# Docking on a helix face with mixed chemistry: a minibinder walkthrough

How do you hold a surface that is greasy in one place and charged in the next? That is the problem here. The target is an ABC transporter domain-containing protein from unclassified Nesterenkonia, and the sequence shown may be one domain of it. The site combines a helix face of small and aromatic residues with a loop offering exposed backbone groups, and it has both acidic and basic side chains close by. The binder is a 65-residue minibinder.

Everything you hear about structure or binding is computed, not measured at the bench.

Target sequence: MDVLCRRAAVSAGGVTMLAPLDADLPAGLLSAVSGPNGSGKSTLLSVIAGRRPLSSGLCLVDGRPPDETSGRFREAVASFIDTPPLARDLTVREQLAVVGASWWADRDPWAGADDQLIALDAAHLSGRFIHELSAGELQLVMLALTCHRPSSLLLLDEPERHLDEERITQLGALLKHRAQAGTTVVVATHDHRLLEQADRRICLAAADRTP

Starting binder sequence: MRVEELLEFLKKLIDRIEDPDSIMAIIEMLKTGWSDEEFEEIKKFLLKKYKEAKKKKKKKKKKKK

The predicted pose of the binder on its target:
């Protein structure tokens, strides 16, 4: 599932949120979106996820405009842009089971939950509740929840936030492996360890705030 | 997973839930994977439990310590 942008732009109330962008994010590759804070990294991911409309230009996901009302689009596209829904009264493992129940009609809802946590070196968090987690631990859990569902396109906004250097390196390798297995992965990041693992880099220009 | 099996799974989890915001989070998680038709019965069940949890929370606030 590829992404194609042609002069894709977003403005709101006279403020440029994303300057006109031409970009190709090829299917089955890890692409990194970089740029200074306020350059539109999160805005671009939100456009691709179908959460924010373009002001002008074109954005196509697998040859079609993003459409969050489409069941096929929702099934294909997973995103970590804002905090996902989190149930305070459920353990981490139970949160993953709800995700499993949401996406696999023919499977045990518990299936793969432990493996997903093991993949992020987070198995020790399995029995914890959300309020018992540090910021870094919560970040791993939110990544696990996002990655636990099926997708052909995975959009991650600063997934390295709150993680130490060793975990960022592990995350980069995991995302690269996911892309090699056929998922299109797009990461908005400024971290050079994630940038170095990307197959493609898209650098966003700073938004012009001076009239 | 069939709607009946999903409802049984959710009933086991919901029995321990006191915070109505946790029930709303579960509703939001489920909407992403299910069609509107399949989800309607599940949504009715969860919204009923949400309203029940919200009423219990309101009654606890009215009690004097």
């Amino acid at each position: 599932m590829d992404v194609l942008c042609r002069r894709a732009a977003v403005s709101a109330g006279g403020v440029t949120m994303l300057a006109p962008l031409d970009a190709d994010l090829p299917a089955g590759l890890l692409s990194a979106v970089s740029g200074p804070n306020g350059s539109g990294k999160s805005t671009l991911l939100s456009v691709i996820a179908g959460r924010r409309p373009l002001s002008s230009g074109l954005c196509l996901v697998d040859g079609r405009p993003p459409d969050e009302t489409s069941g096929r689009f929702r099934e294909a596209v997973a995103s970590f842009i804002d905090t996902p829904p989190l149930a305070r009264d459920l353990t981490v493992r139970e949160q993953l089971a709800v995700v499993g129940a949401s996406w696999w009609a023919d499977r045990d809802p518990w299936a793969g939950a432990d493996d997903q946590l093991i993949a992020l070196d987070a198995a020790h968090l399995s029995g914890r509740f959300i309020h018992e987690l540090s910021a870094g631990e919560l970040q791993l859990v939110m990544l696990a929840l996002t990655c636990h569902r099926p997708s052909s396109l995975l959009l991650l906004d600063e997934p390295e936030r709150h993680l130490d250097e060793e975990r960022i390196t592990q995350l980069g390798a995991l995302l690269k492996h996911r892309a090699q297995a056929g998922t299109t992965v797009v990461v908005a990041t400024h971290d050079h360890r994630l940038l170095e693992q990307a197959d493609r880099r898209i650098c966003l220009a700073a938004a012009d705030r001076t009239p | 997973m069939r709607v009946e099996e999903l409802l049984e799974f959710l009933k086991k989890l919901i029995d321990r839930i006191e915070d109505p915001d946790s029930i709303m989070a579960i509703i939001e998680m489920l909407k992403t994977g299910w069609s509107d038709e399949e989800f309607e019965e599940i949504k009715k069940f969860l919204l009923k439990k949400y309203k029940e949890a919200k009423k219990k929370k309101k009654k606890k606030k009215k009690k004097k310590k």

In the starting model, the binder's Phe9 sits among the target's Ala97, Val98, Ala101, Pro109 and Trp110. Binder helix 2 runs past the target's Pro85 and Ser102, and the binder's loop between helices 1 and 2 meets the target's Asp89. Each candidate is compared with the parent sequence, meaning the best design so far.

## Helix 2 beside Val98, Ser102 and Trp103

The first candidate makes three swaps on binder helix 2: I26T, L30A and T32V. In the parent sequence, Ile26 packs on the target's Leu90, Leu30 on Val98 and Ser102, and Thr32 on Trp103. What would you guess?

It ranks worse. Thr26 and Ala30 lose most of that side-chain packing, though Ala30 gains a backbone hydrogen bond to the target's Ser102, and Val32 stays on Trp103. Smaller side chains probably leave the greasy contacts underfilled. The parent stays.

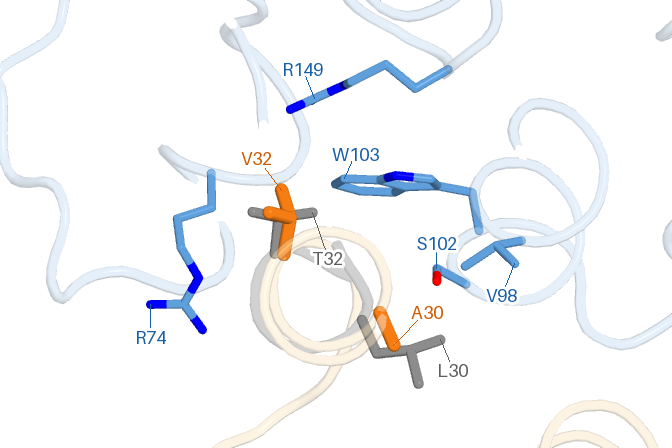
Close-up of T32V and L30A, with the old side chains in gray, the new ones in orange and the target's Arg74, Val98, Ser102, Trp103 and Arg149 in blue. Dashes in these pictures mark polar contacts in a single prediction; the description keeps to bonds found in a majority of the models.

Next come F9N, E28R and L30E. Phe9 has the broad helix-face contact described above, Glu28 lies against the target's Pro85, and Leu30 covers Val98 and Ser102.

Predicted affinity decreases. Asn9 keeps only Pro109, Arg28 still meets Pro85, and Glu30 has no lasting contact. A likely reason is that polar and charged groups are poor stand-ins for hydrophobic ones here. The parent is unchanged.

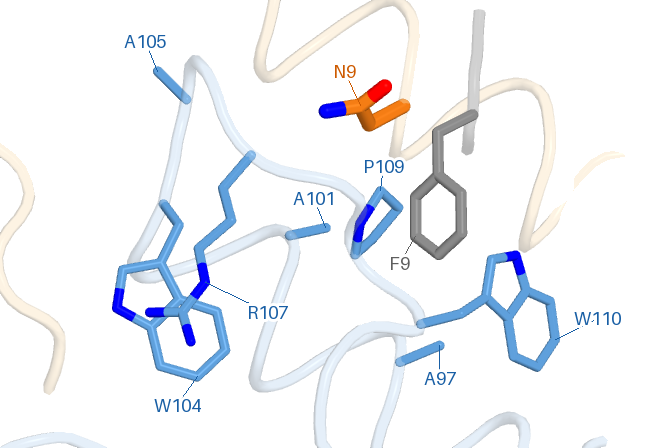
Close-up of F9N near the target's Ala97, Ala101, Trp104, Ala105, Arg107, Pro109 and Trp110.

The third candidate carries L6M, I17V and L30R. In the parent, Leu6 only grazes the target's Ala101, Ile17 packs on Asp89 and Leu90, and Leu30 is as before.

This one is predicted to weaken binding. Met6 now packs on Ala101, but Val17 lets go of Leu90 and Arg30 merely brushes Ser102. The charge at position 30 may be the problem, though the swaps are not separated. We keep the parent.

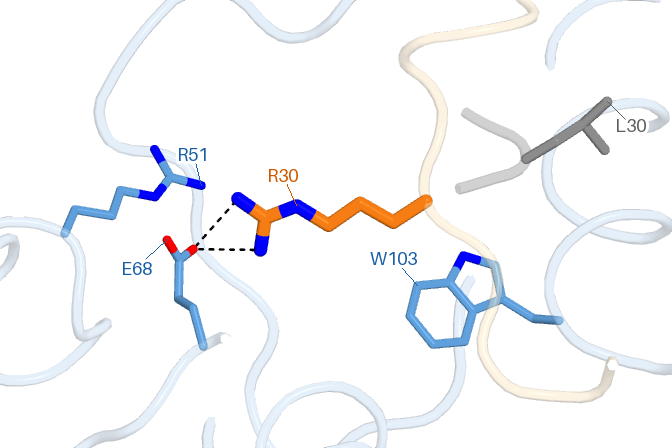
Close-up of L30R, with the old binder laid onto the new pose, and the target's Arg51, Glu68 and Trp103.

## Chain start, connecting loop and the end of helix 2

Now M1Q, R16V and D19E. Met1 pairs backbone to backbone with the target's Ala105 and packs on Ala105 and Pro109. Arg16 forms a salt bridge with the target's Glu94, and Asp19 gives a backbone hydrogen bond to Asp89.

The candidate ranks level with the parent. Gln1 and Val16 lose their contacts, while Glu19 keeps its backbone bond and adds packing on Asp89. Elsewhere, the binder's Arg2 and Leu6 pick up packing on Ala105 and Ala101, which may offset the losses. With no gain, the parent stays.

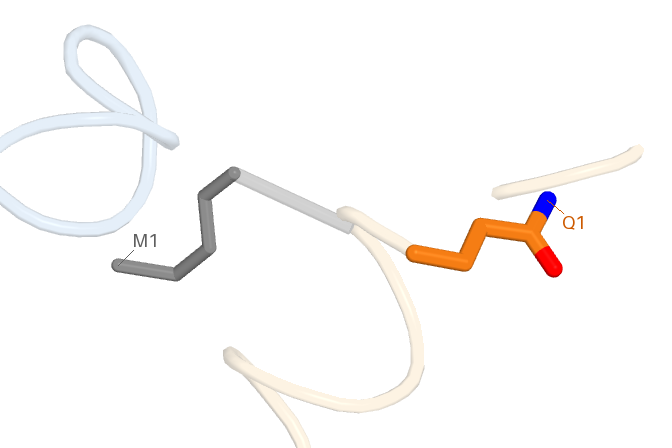
Close-up of M1Q, with the old binder laid onto the new pose and no target residue near enough to be drawn.

The next swaps are L30V, G33A and K65Q. Leu30 packs on the target's Val98 and Ser102, Gly33 has only light contact with Ser102 and Trp103, and Lys65 touches nothing on the target.

Predicted affinity increases. Val30 keeps Ser102 but drops Val98, Ala33 packs on both Ser102 and Trp103, and Gln65 remains free of the target. Alanine's extra methyl probably helps fill the space there, but the three swaps arrive together. All three are carried forward into the parent sequence.

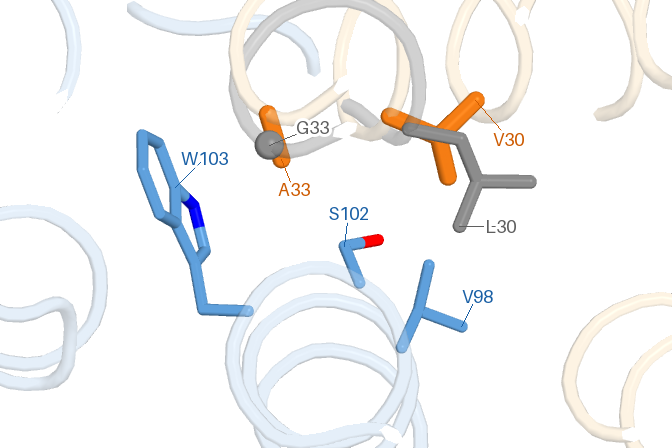
Close-up of L30V and G33A near the target's Val98, Ser102 and Trp103.

Then F9Y and I26T. Phe9 still has its five hydrophobic partners on the target, and Ile26 packs on Leu90.

The pair is predicted to destabilize the complex by a large margin. Tyr9 holds Ala97, Ala101 and Pro109 but loses Val98 and Trp110, and Thr26 makes only passing contact. Added polarity at both positions plausibly costs hydrophobic contact. The parent stands.

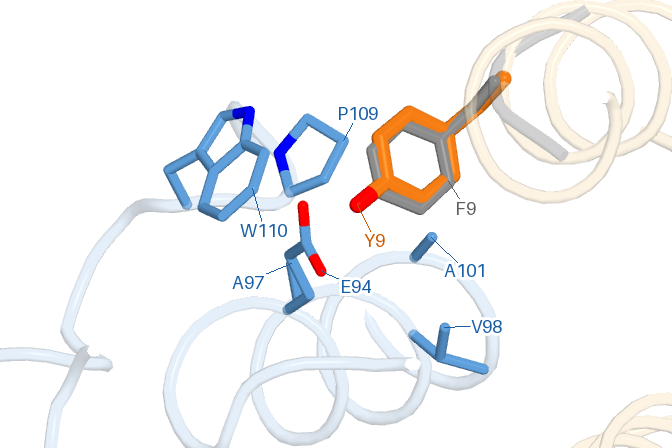
Close-up of F9Y near the target's Glu94, Ala97, Val98, Ala101, Pro109 and Trp110.

Next, D19K, E28I and A33Y. Asp19 makes its backbone bond to the target's Asp89 despite the like charge, Glu28 meets Pro85, and Ala33 packs on Ser102 and Trp103.

It ranks far worse. Yet Lys19 keeps the backbone bond and packs on Asp89, Ile28 stays on Pro85, and Tyr33 still reaches Ser102 and Trp103. The listed contacts don't explain the drop; tyrosine's bulk is one suspect. No swap is kept.

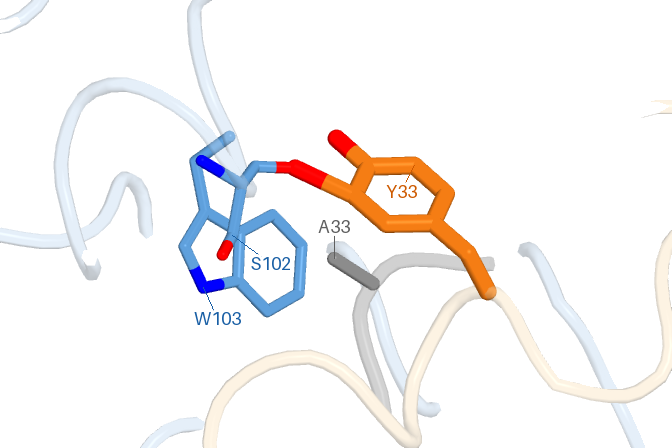
Close-up of A33Y near the target's Ser102 and Trp103.

## Arg74, Ala105 and the Pro85 loop

Consider E5R with T32D. Glu5 barely meets the target's Ala105, while Thr32 packs on Arg74 and gives it a backbone hydrogen bond.

The candidate is predicted to strengthen binding. Arg5's side chain now hydrogen-bonds to the backbone of Ala105, and Asp32 keeps both Arg74 contacts while adding Trp103. An acid beside a target arginine makes sense by charge, although Arg5 may contribute as well. Both swaps enter the parent sequence.

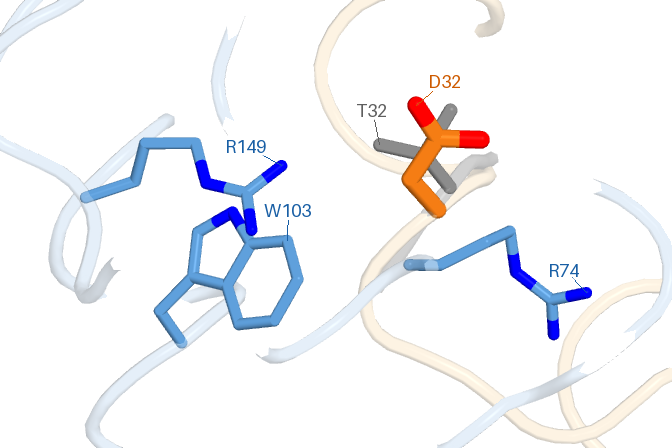
Close-up of T32D near the target's Arg74, Trp103 and Arg149.

On to R16L, E18Q and S22F. Arg16 pairs with the target's Glu94 and Glu18 gives a backbone bond to Asp89. Ser22 packs on Ala87 and Asp89, with side-chain hydrogen bonds to the backbone of Arg88 and Asp89.

Predicted affinity decreases. Leu16 and Gln18 find no stable partner, and Phe22 packs on Ala87 and Leu90 without the hydrogen bonds. Phenylalanine cannot replace serine's polar contacts, which likely contributes. The parent is retained.

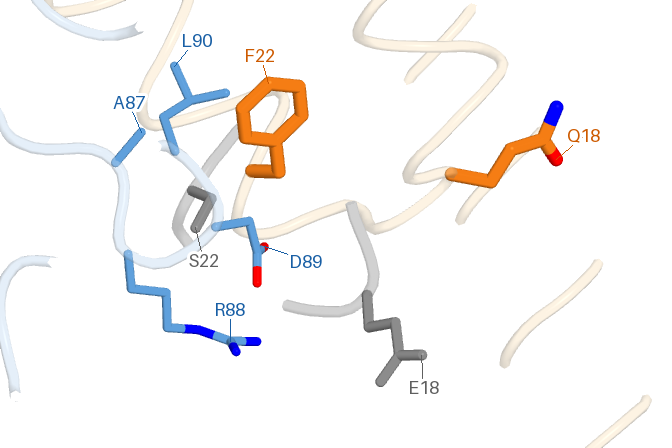
Close-up of S22F and E18Q near the target's Ala87, Arg88, Asp89 and Leu90.

Here are R5Y, A25N and M29R. Arg5 bonds to the backbone of the target's Ala105, Ala25 packs on Pro85, Leu86 and Ala87, and Met29 packs on Pro85, Gln95 and Val98.

The complex is predicted to be strongly destabilized, even though new contacts appear. Tyr5 packs on Ala101 and Ala105 and bonds to the backbone of Arg107, Asn25 bonds to that of Leu86, and Arg29 bonds to Gln95 and the backbone of Pro85. Perhaps a charged residue is a poor trade for methionine beside Val98. The parent holds.

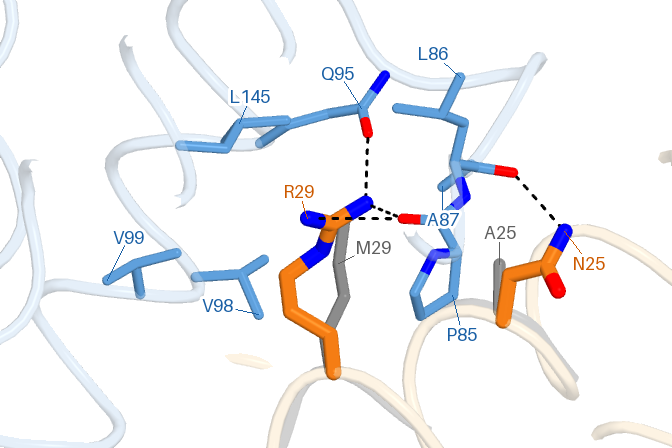
Close-up of M29R and A25N near the target's Pro85, Leu86, Ala87, Gln95, Val98, Val99 and Leu145.

Now L6M, K31R and E41K. Leu6 packs on the target's Ala101; Lys31 and Glu41 have no settled contact with it.

This trio ranks better. Met6 reaches Ser102 as well as Ala101, Arg31 packs on Arg74 despite their like charges, and Lys41 stays clear of the target. Methionine's long, flexible side chain may help, but the gain cannot be assigned to one swap. All three join the parent sequence.

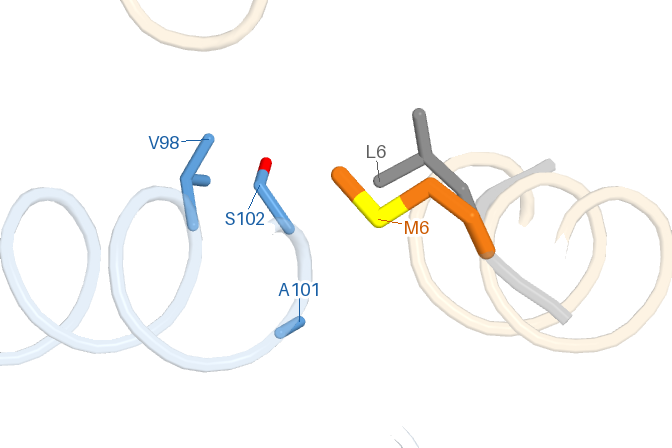
Close-up of L6M near the target's Val98, Ala101 and Ser102.

## Back along the loop and helix 2

With that parent, try S22N and R31V. Ser22 has its packing and hydrogen bonds at the target's Ala87, Arg88 and Asp89, and Arg31 lies on Arg74.

It ranks worse. Asn22 keeps every one of those contacts and adds a hydrogen bond to Asp89, but Val31 loses Arg74. The binder's Ile17 and Glu18 also lose their contacts with the loop. Valine's shorter side chain probably explains the loss at Arg74, but not necessarily the whole result. The parent continues.

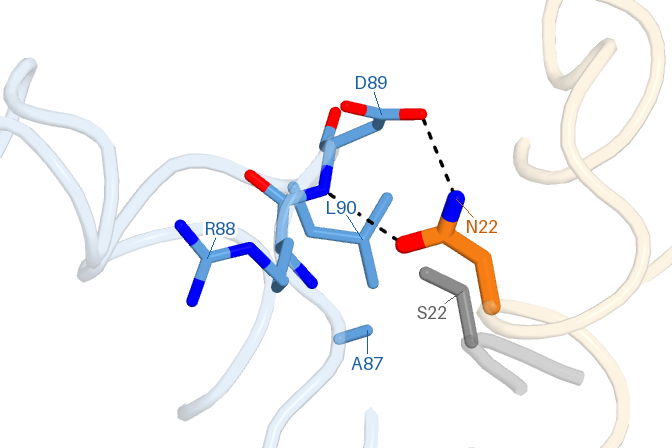
Close-up of S22N near the target's Ala87, Arg88, Asp89 and Leu90.

Next, R16Y and V30R. Arg16 pairs with the target's Glu94 and bonds to the backbone of Asp89; Val30 packs on Ser102.

Binding is predicted to weaken greatly. Tyr16 has no lasting contact, while Arg30 remains on Ser102. Elsewhere, the binder's Asp36 loses its salt bridge with Arg74. Tyrosine lacks the positive charge that paired with Glu94, a probable part of the cost. We return to the parent.

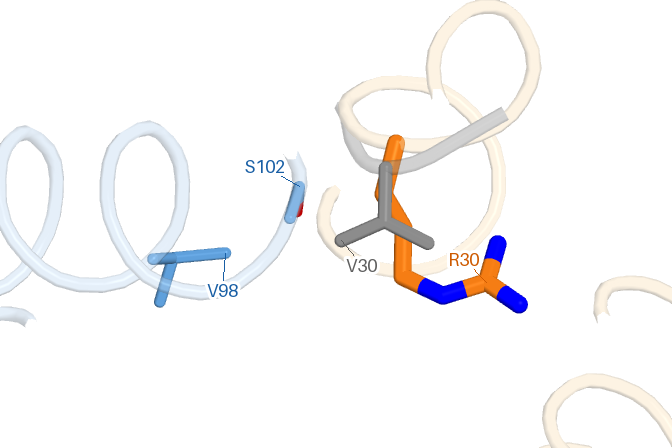
Close-up of V30R near the target's Val98 and Ser102.

The following candidate has M6S, V30E and A33N. Met6 packs on the target's Ala101 and Ser102, Val30 on Ser102, and Ala33 on Ser102 and Trp103.

It ranks far worse, despite new hydrogen bonds from Glu30 to Ser102 and from Asn33 to Ser102 and Trp103. Ser6 hardly meets Ala101, and the binder's Arg31 and Asp32 come off Arg74. Shortening methionine to serine likely gives up hydrophobic contact. Nothing is carried forward.

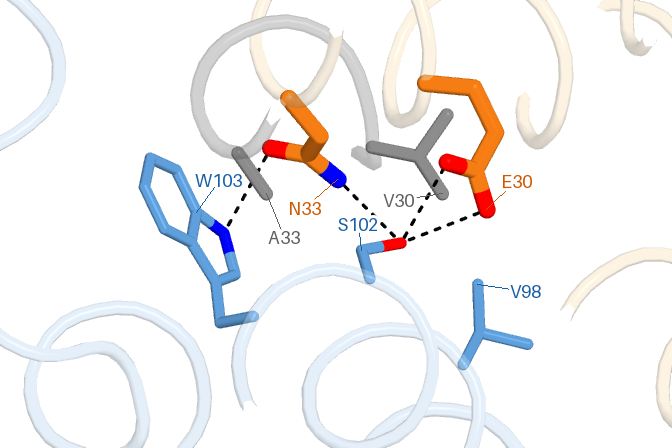
Close-up of A33N and V30E near the target's Val98, Ser102 and Trp103.

What about A25Y and R31L? Ala25 sits against the target's Pro85, Leu86 and Ala87, and Arg31 against Arg74.

Predicted affinity decreases. Tyr25 touches the same three residues, but Leu31 only skims Arg74, and the binder's Ser22 and Ile26 lose packing on Asp89 and Leu90. Tyrosine's size may disturb its neighbors. The parent remains.

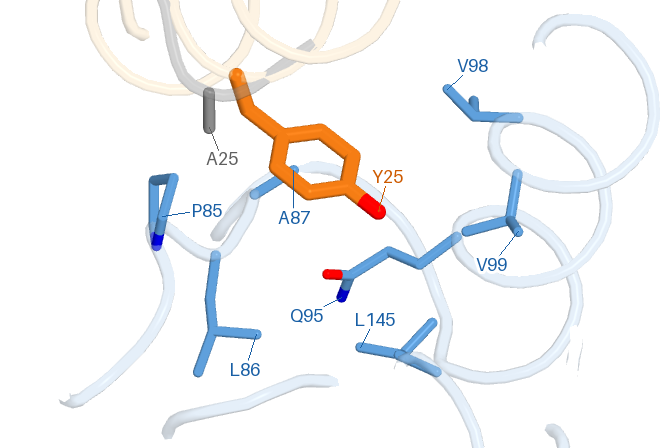
Close-up of A25Y near the target's Pro85, Leu86, Ala87, Gln95, Val98, Val99 and Leu145.

Now E18R, E28W and R31D. Glu18 gives its backbone bond to the target's Asp89, Glu28 meets Pro85, and Arg31 packs on Arg74.

The candidate ranks far worse. Arg18 keeps the backbone bond and Trp28 stays on Pro85, but Asp31 has no firm contact and the binder's Met29 leaves Pro85. These changes don't fully account for so large a drop. The parent is untouched.

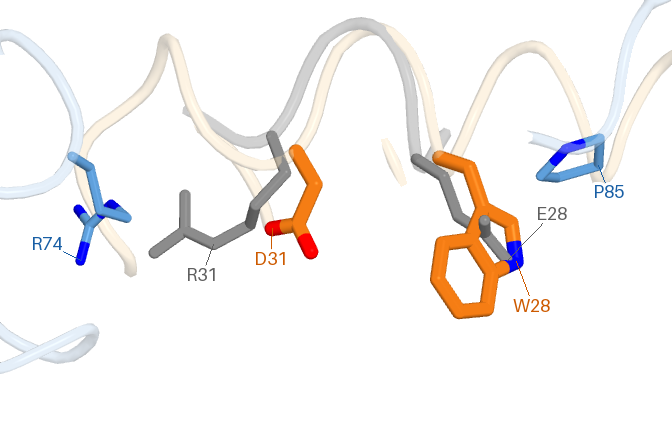
Close-up of E28W and R31D near the target's Arg74 and Pro85.

Consider R2K, I17V and K57E. Arg2 packs on the target's Ala105 and bonds to the backbone of Ser102, Ile17 packs on Asp89 and Leu90, and Lys57 makes no contact.

Predicted affinity is essentially unchanged. Lys2 keeps Ala105 but loses the hydrogen bond, Val17 keeps only Asp89, and Glu57 is still away from the target. The swaps at 2 and 17 preserve charge and hydrophobic character respectively, which may be why they are tolerated. The parent sequence stands.

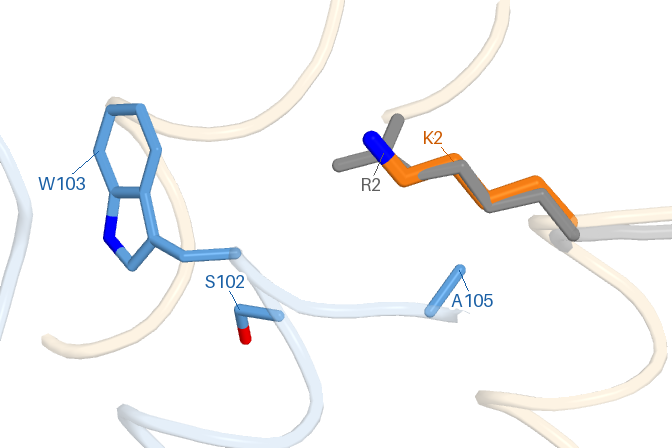
Close-up of R2K near the target's Ser102, Trp103 and Ala105.

So the overall best is the parent that gained L6M, K31R and E41K, on top of E5R, T32D, L30V, G33A and K65Q. It ranks far better than the starting design, and its modelled interface is confident.

Final binder sequence: MRVERMLEFLKKLIDRIEDPDSIMAIIEMVRDAWSDEEFEKIKKFLLKKYKEAKKKKKKKKKKKQ

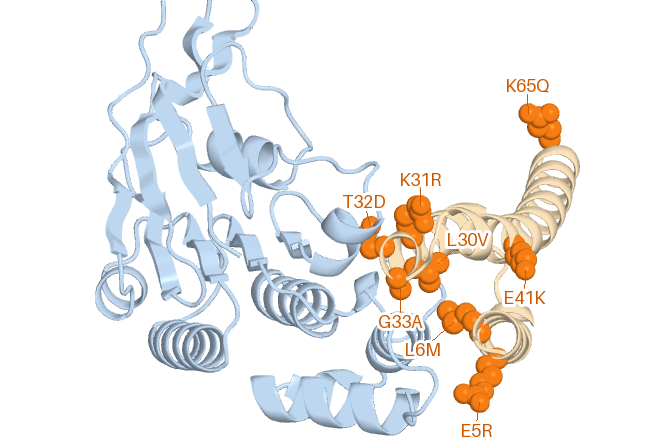
The whole final complex, with the target in pale blue, the binder in pale orange and the side chains that differ from the start as orange spheres.

## What this target wants from a binder

The predictions favor a hydrophobic core. Phenylalanine at binder position 9 suits the target's Ala97, Val98, Ala101, Pro109 and Trp110; neither asparagine nor tyrosine does as well in the combinations tried. Methionine at 6 and 29 and isoleucine at 26 fit the same pattern. At position 30, valine sits in the best design, and every candidate with a charged residue there ranks worse, even when it gains a hydrogen bond.

Size matters too. Small residues are favored at 25 and 33, near Pro85 and Trp103, while the larger or more polar replacements tried there rank worse. Serine at 22 suits the backbone around Asp89.

For charge, the predictions favor aspartate at 32 beside the target's Arg74, and arginine at 5 near Ala105. Arginine at 31 is also favored, though its like charge with Arg74 makes the reason unclear. Arginine at 16 can pair with Glu94, but one candidate without it holds level, so its value is less certain.

Most of these swaps were tested in company, so treat them as leanings, not isolated effects. What to avoid, on these predictions, is charge in the greasy center, bulk where helix 2 sits close, and the assumption that one more hydrogen bond always pays.